# Side-chain edits in an antibody Fv modelled against phosphocarrier protein HPr

The target was the phosphocarrier protein HPr from a Planctomycetota bacterium: MELRRTVHVVNEQGLHARPCHAVVAMALEYLAELSVCHGEYQVNGKSILSLMTLNAPQGTELLLVASGADAAQLLDVLEDLFRAGFAIGES

The starting binder was an antibody Fv with heavy and light variable domains: VH: QVQLQQPGAELVKPGASVKLSCKASGYDIDDGIIHWVKQRPGRGLEWIGRILDVVGFIKYNEKFKSKATLTVDKPSSTAYMQLSSLTSEDSAVYYCARIMHSQGIIIAYWGQGTTLTVSS VL: QAVVTQESALTTSPGETVTLTCRSSTGAITESDGANWVQEKPDHLFTGLIGGTNKRLPGVPARFSGSLIGDKAALTITGAQTEDEAIYFCALRYSYFFVFGGGTKLTVL

Predicted structure:
Amino acid sequence: MELRRTVHVVNEQGLHARPCHAVVAMALEYLAELSVCHGEYQVNGKSILSLMTLNAPQGTELLLVASGADAAQLLDVLEDLFRAGFAIGES
Amino acid sequence: QVQLQQPGAELVKPGASVKLSCKASGYDIDDGIIHWVKQRPGRGLEWIGRILDVVGFIKYNEKFKSKATLTVDKPSSTAYMQLSSLTSEDSAVYYCARIMHSQGIIIAYWGQGTTLTVSS
Amino acid sequence: QAVVTQESALTTSPGETVTLTCRSSTGAITESDGANWVQEKPDHLFTGLIGGTNKRLPGVPARFSGSLIGDKAALTITGAQTEDEAIYFCALRYSYFFVFGGGTKLTVL
Repeated sequence: MELRRTVHVVNEQGLHARPCHAVVAMALEYLAELSVCHGEYQVNGKSILSLMTLNAPQGTELLLVASGADAAQLLDVLEDLFRAGFAIGES
Repeated sequence: QVQLQQPGAELVKPGASVKLSCKASGYDIDDGIIHWVKQRPGRGLEWIGRILDVVGFIKYNEKFKSKATLTVDKPSSTAYMQLSSLTSEDSAVYYCARIMHSQGIIIAYWGQGTTLTVSS
Repeated sequence: QAVVTQESALTTSPGETVTLTCRSSTGAITESDGANWVQEKPDHLFTGLIGGTNKRLPGVPARFSGSLIGDKAALTITGAQTEDEAIYFCALRYSYFFVFGGGTKLTVL
């Protein structure tokens, strides 16, 4: 079953290499497939290189699309990660 | 080859704090989630928490939230767990561990553990 | 908080098939719980065996298999060997957390 979650890029520098790495490192702890969408542009959420092609600045709205046994849990943890601004800067 | 290196033992007094280290080597720096686990004799294993070291994003088991503090020093590739206000209940073996991601979620790579003894 | 329950001890013989089980206090174990099996040998030597219910870590012998049986997760050793004498822990995923069972001591005589 496919589940969807809207998230926002809240950190100042946007979805650059370190945030992309964080998304992948987190997502790899889950069985579910993950896609990240910006409009019609869709990338593999478990690929750092693919995520970097989003080049999403601060304020960008993204759609997380997950399917698999633990898709709900994956979306929950990723939403927390996005909401925390990827914890960058240790604010 | 992934290796997690931990000191073998620590002896500390009640009321003190201790900072346990876990030096990671032989892995892609980008796989950086370190989990911490407590083992007491006859009590099995307890998950303490994890740190996503690329960005310092941390989650704790609520039982350990006031006891443990997780950090990472990226230049040395070393994760740390500080345990505060030590009591005899904190005497245990503490492991750091990492997940193997290739075929699902397997807690594959374990340090050899640090034996902490809290004694007056 | 969830409690994960395992047999405290089991005895088998070389060549026999033995099944270790893992039960959750919160209900039936499903694939979303991502059941892990971890082996502890003497001197605190921990090795991951199975994750995601049934996925073997590369290098783990084929005699180890994971499954769901009824409401439980199971680790089956088909044709046990003397070196399989160890403590086996089950771990279940709850969001960010792993909850470990108490461990099953397997004796191979």

The site spanned the target's R18 to L31 and A69 to I88, mixing nonpolar residues such as A22, M26 and L81 with the acidic E29 and D80. Numbering is sequential along each chain, not by an antibody scheme. All structures and binding effects were computational predictions, not measurements. Each step edited the best design so far, called the reference, and was compared with it.

## 1. Light position 93, arginine to leucine

When R to L at light position 93 was introduced, predicted binding declined sharply. In CDR-L3, the arginine had hydrogen-bonded to the target's Y30 and the backbone of E29. Leucine still lay against Y30 and gained a backbone bond to Q73, but its side chain cannot donate hydrogen bonds, which probably explained the loss.

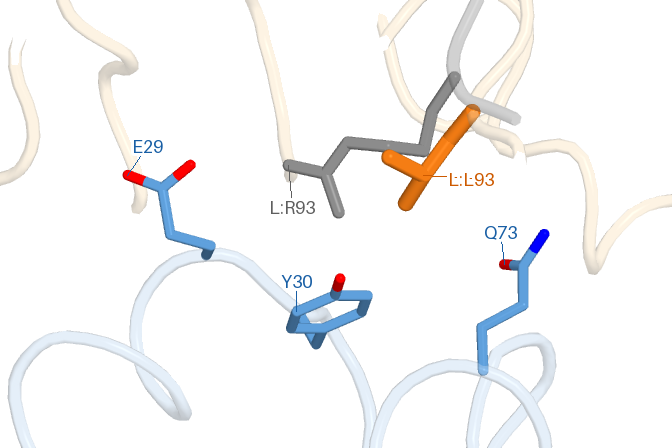
R to L at light position 93 beside the target's E29, Y30 and Q73, with the old side chain gray, the new one orange and target residues blue. Here and below, any dashes link polar atoms that lie close in one sampled model; the text counts only contacts that most of the models share.

## 2. Heavy position 54, valine to threonine

The edit V to T at heavy position 54 amounted to a large downgrade in predicted binding. This CDR-H2 valine had rested on the target's H21 and A22, with its backbone bonded to R18. Threonine kept only H21, and light Y96 also lost its contacts. The shapes are similar, so a hydroxyl seemed a poor substitute for a methyl here.

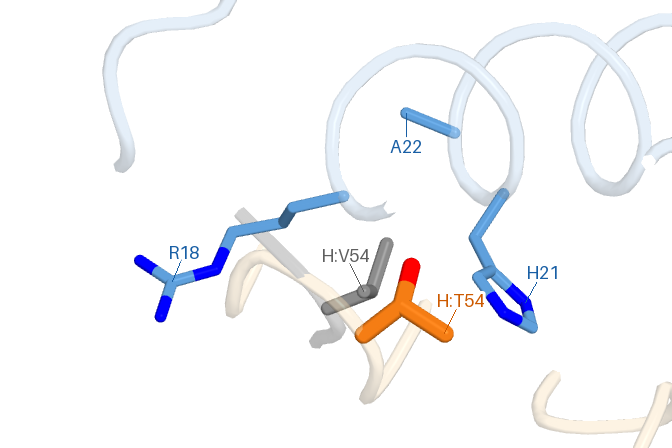
V to T at heavy position 54, with the target's R18, H21 and A22.

## 3. Light position 96, tyrosine to methionine

With Y to M at light position 96, the binder was expected to hold the target about as tightly as the reference did. The CDR-L3 tyrosine had touched the target's V77 and hydrogen-bonded to D80. Methionine gave up that bond but lay along D76, V77 and D80, perhaps compensating. The edit was not kept.

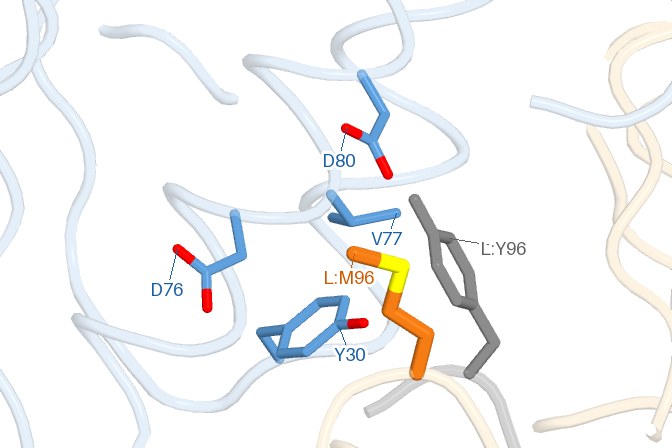
Y to M at light position 96, with the target's Y30, D76, V77 and D80.

## 4. Heavy position 50, arginine to glycine

The variant with R to G at heavy position 50 was predicted to bind far worse. The CDR-H2 arginine had pressed against the target's M26 and formed a salt bridge with E29. Glycine did neither, the binder shifted, and heavy L52 and V54 lost contacts with the target's R18, H21 and A22. The long side chain may have helped seat the loop.

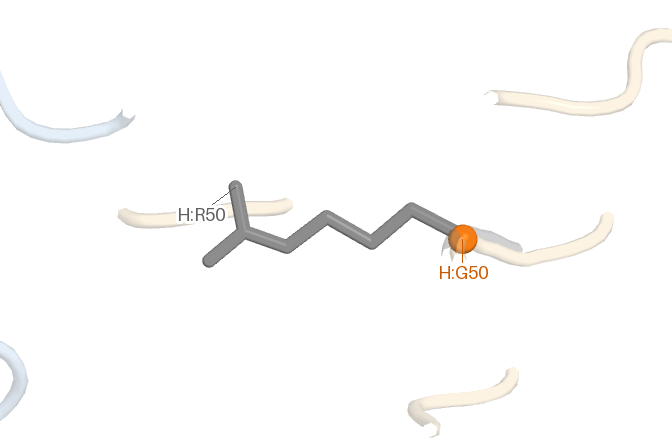
R to G at heavy position 50, with the old binder laid onto the new pose and no target residue near enough to draw.

## 5. Heavy position 57, phenylalanine to leucine

When F to L at heavy position 57 was introduced, computed binding fell steeply. The CDR-H2 ring had spanned the target's M26, D80, L81, A84 and A87, whereas leucine reached only L81. Hydrophobicity alone was apparently insufficient without a broad ring to cover the patch.

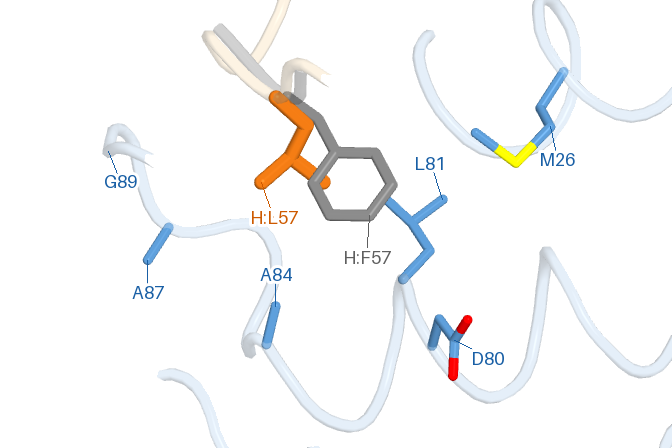
F to L at heavy position 57, with the target's M26, D80, L81, A84 and A87.

## 6. Heavy position 59, lysine to arginine

The edit K to R at heavy position 59 counted as an upgrade in predicted binding and became the reference. Both residues reached from CDR-H2 to form a salt bridge with the target's D80, but arginine's flat guanidinium group may have paired better with the carboxylate. Elsewhere, light S32 and R93 gained backbone bonds to the target's Q73, while light Y96 lost its bond to D80.

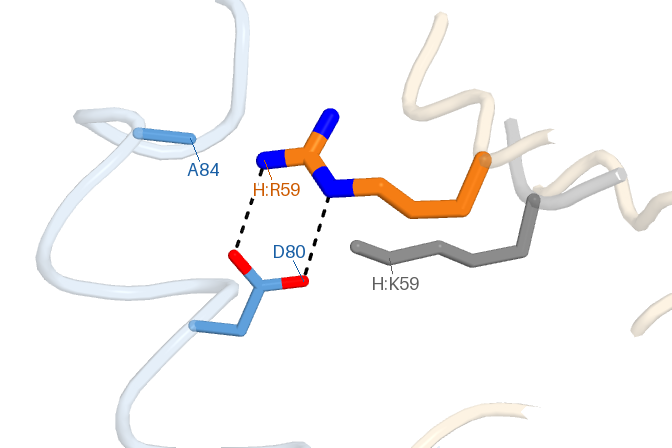
K to R at heavy position 59, with the target's D80 and A84.

## 7. Heavy position 59, arginine to leucine

With R to L at heavy position 59, the binder was expected to hold the target more loosely. The salt bridge to the target's D80 disappeared, and leucine found no lasting contact. Although new salt bridges formed elsewhere, the result suggested that positive charge mattered here. Arginine stayed.

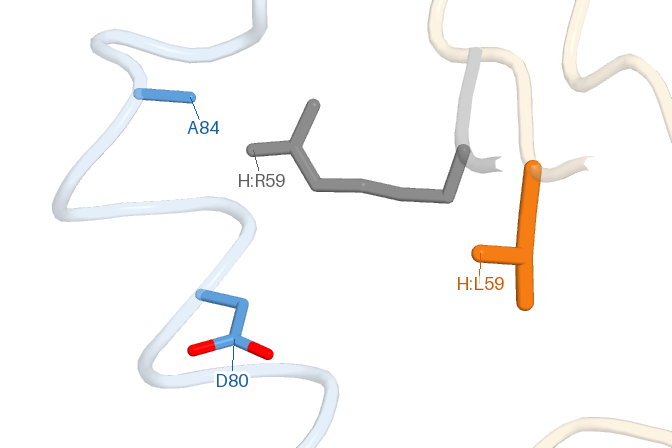
R to L at heavy position 59, with the target's D80 and A84.

## 8. Light position 93, arginine to glycine

The variant with R to G at light position 93 was predicted to bind far worse. Arginine had engaged the target's E29 backbone, Y30 and Q73. The variant could not be placed reliably on the target, so its contacts were uncertain, though losing the side chain plausibly removed an anchor.

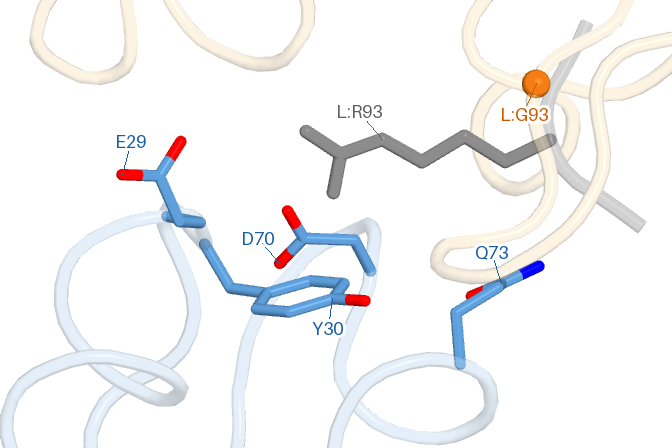
R to G at light position 93, with the target's E29, Y30, D70 and Q73.

## 9. Light position 95, serine to lysine

When S to K at light position 95 was introduced, predicted binding held steady. The CDR-L3 serine had only grazed the target. Lysine added a salt bridge to the target's D76 and backbone bonds to Y30 and Q73, while heavy CDR-H3 traded contacts around the target's L31. The cost of desolvating and ordering a lysine may have offset the gains, and serine stayed.

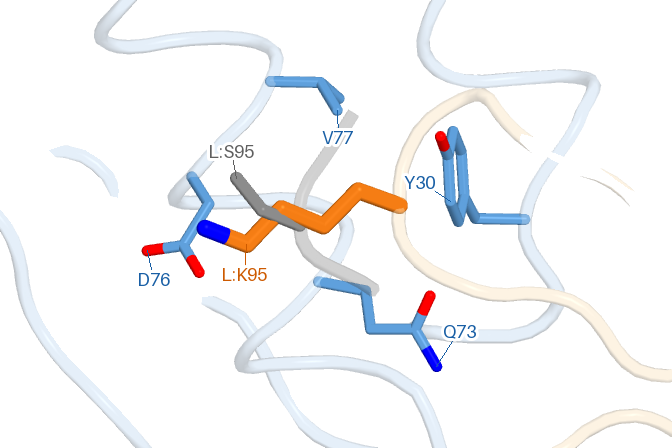
S to K at light position 95, with the target's Y30, Q73, D76 and V77.

## 10. Heavy position 30, aspartate to asparagine

The edit D to N at heavy position 30 was neutral for computed binding and was not kept. This CDR-H1 residue had bonded through its backbone to the target's H21, which asparagine only brushed. Neither that bond nor the negative charge appeared to contribute much.

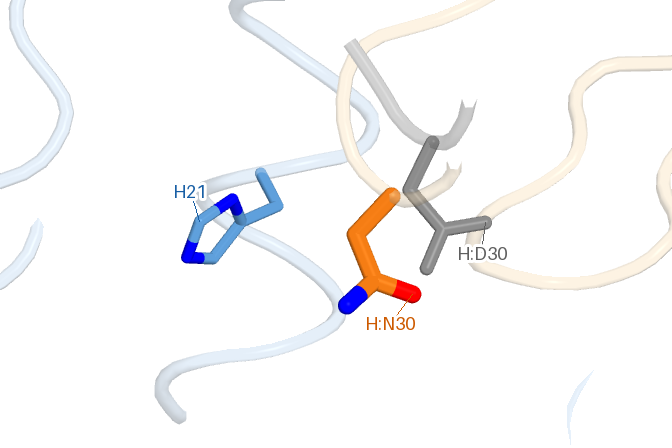
D to N at heavy position 30, with the target's H21.

## 11. Heavy position 57, phenylalanine to leucine

With F to L at heavy position 57, now alongside heavy R59, the binder was expected to hold the target much more loosely. Leucine merely skimmed the target's L81, A87, G89 and S91, abandoning the ring's contacts with M26, D80 and A84. As in step 5, it seemed too small for the patch.

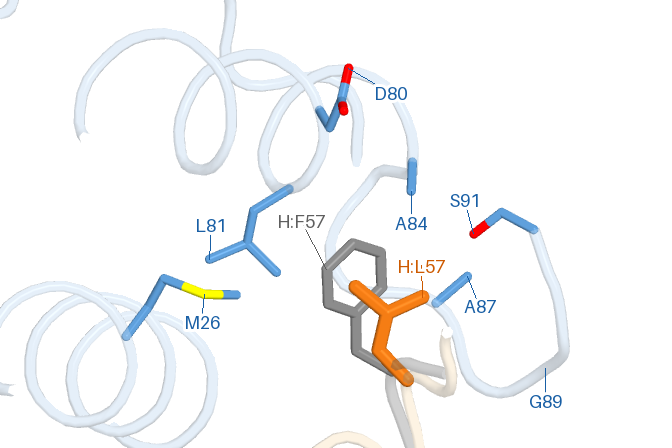
F to L at heavy position 57, with the target's M26, D80, L81, A84, A87, G89 and S91.

## 12. Light position 33, aspartate to arginine

The variant with D to R at light position 33 was predicted to bind about as well as the reference. Both residues, in CDR-L1, made only glancing contact with the target's Q73. With no charged partner in contact, reversing the charge probably had little to act on. Aspartate stayed.

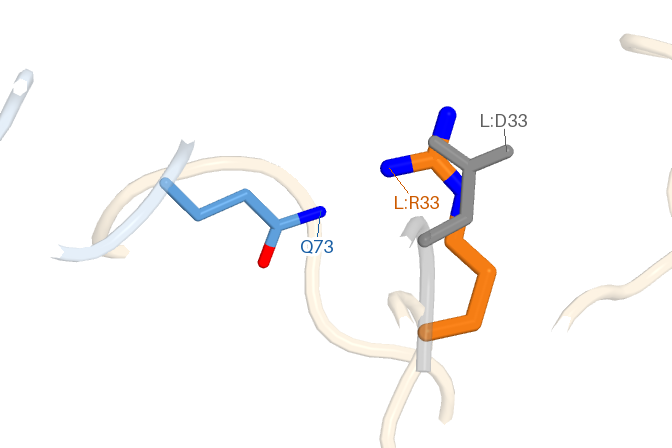
D to R at light position 33, with the target's Q73.

## 13. Heavy position 105, isoleucine to proline

When I to P at heavy position 105 was introduced, predicted binding improved, and the variant became the reference. The CDR-H3 isoleucine had scarcely reached the target's L31, whereas proline settled against it as heavy H101 and I106 withdrew. Heavy L52 also gained contact with the target's L81. Proline restricts the backbone and may have held the loop in a suitable shape.

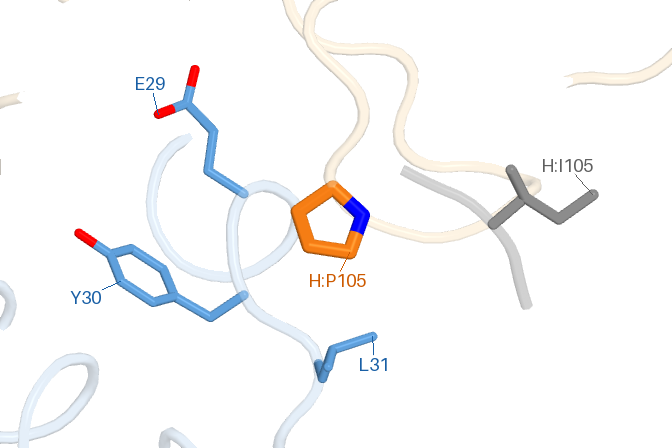
I to P at heavy position 105, with the target's E29, Y30 and L31 and the old binder laid onto the new pose.

## 14. Light position 96, tyrosine to phenylalanine

The edit Y to F at light position 96 was neutral for predicted binding and was not kept. Tyrosine had by then touched only the target's V77, while phenylalanine also covered D76 and D80. Together with step 3, this suggested that the hydroxyl was dispensable and that wider contact brought no net gain.

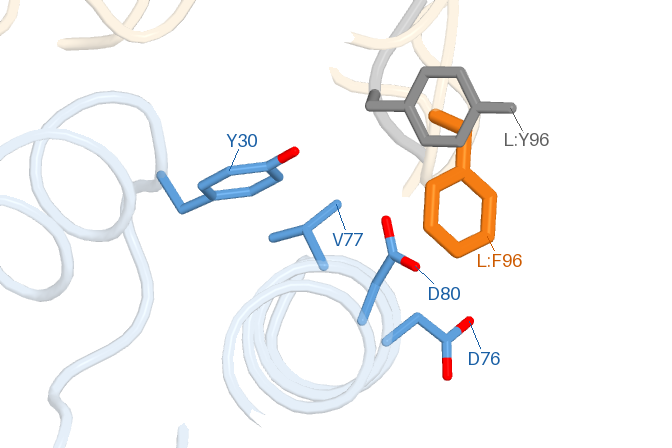
Y to F at light position 96, with the target's Y30, D76, V77 and D80.

## 15. Light position 32, serine to alanine

With S to A at light position 32, the binder was expected to hold the target about as tightly as before. The CDR-L1 backbone bond to the target's Q73 gave way to faint contacts with A69, D70 and Q73, implying that it had added little. Serine stayed.

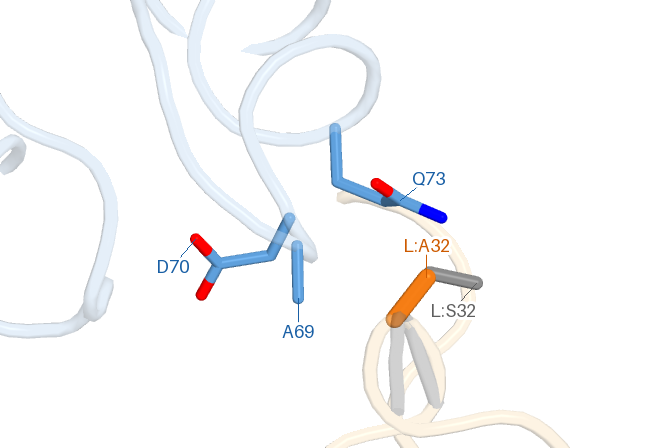
S to A at light position 32, with the target's A69, D70 and Q73.

## 16. Light position 93, arginine to leucine

The variant with R to L at light position 93, now alongside heavy R59 and P105, was predicted to bind far worse. Arginine had formed a salt bridge with the target's E29, besides bonding to its backbone and to Q73. Leucine retained only the contact with Y30. Heavy R50 regained a salt bridge to E29, but this apparently could not replace the lost polar network.

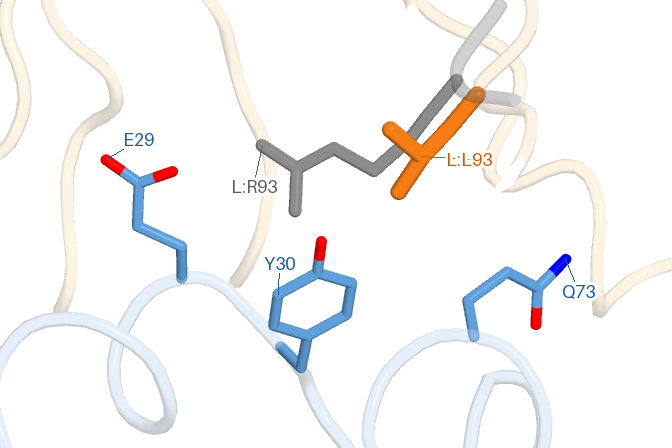
R to L at light position 93, with the target's E29, Y30 and Q73.

## 17. Heavy position 54, valine to histidine

When V to H at heavy position 54 was introduced, computed binding declined, and valine stayed. Histidine preserved the backbone bond to the target's R18 and the contact with H21 but, like threonine, lost A22. A compact nonpolar side chain seemed best suited to that alanine.

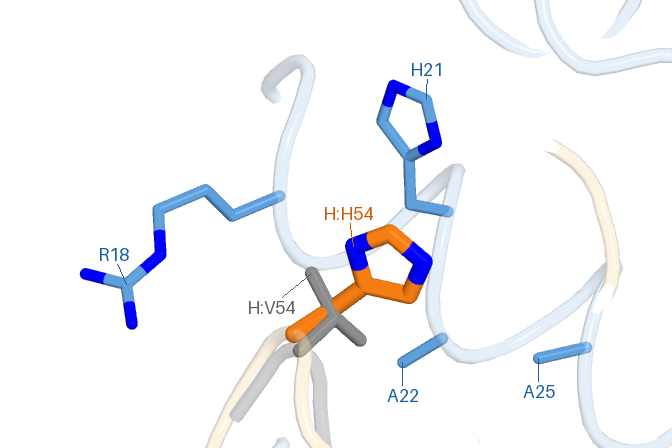
V to H at heavy position 54, with the target's R18, H21, A22 and A25.

## 18. Heavy position 30, aspartate to leucine

The edit D to L at heavy position 30 was neutral for predicted binding and was not kept. Aspartate had by then only skirted the target's H21 and A25, and leucine made no persistent contact, consistent with a peripheral position.

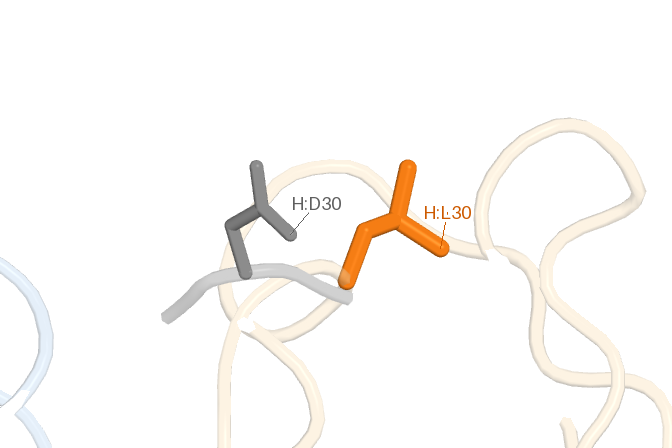
D to L at heavy position 30, with the old binder laid onto the new pose and no target residue near enough to draw.

## The best design and the target's preferences

The best design came from step 13 and carried K to R at heavy position 59 and I to P at heavy position 105. It was predicted to bind better than the starting Fv, with a confidently modelled interface.

Its sequences were: VH: QVQLQQPGAELVKPGASVKLSCKASGYDIDDGIIHWVKQRPGRGLEWIGRILDVVGFIRYNEKFKSKATLTVDKPSSTAYMQLSSLTSEDSAVYYCARIMHSQGPIIAYWGQGTTLTVSS VL: QAVVTQESALTTSPGETVTLTCRSSTGAITESDGANWVQEKPDHLFTGLIGGTNKRLPGVPARFSGSLIGDKAALTITGAQTEDEAIYFCALRYSYFFVFGGGTKLTVL

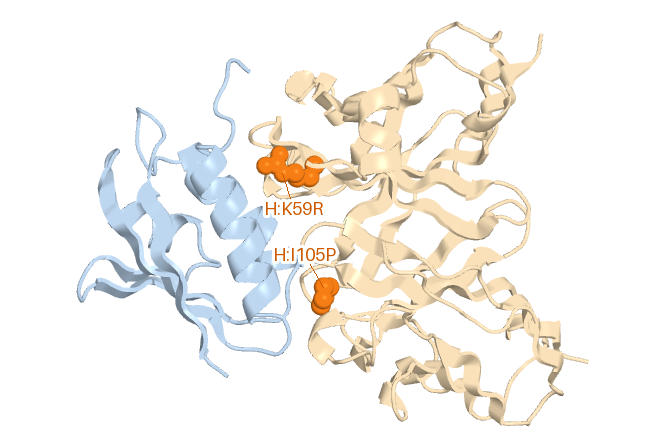
The whole final complex, with the target pale blue, the binder pale orange and side chains that differ from the start as orange spheres.

The predictions favored a broad aromatic ring at heavy position 57, covering the target's M26, L81 and A84, and a small nonpolar valine at heavy position 54 against A22. They favored arginine at light position 93 for the target's E29 and Y30, at heavy position 50 by M26 and E29, and at heavy position 59 opposite D80. Proline was preferred to isoleucine at heavy position 105, against the target's L31.

Heavy position 30 and light positions 32, 33, 95 and 96 tolerated the edits tried, but even added contacts there brought no predicted gain. The edits to avoid, by these predictions, were those that replaced one of the three arginines with an uncharged residue, shrank the ring at heavy position 57 or made heavy position 54 polar.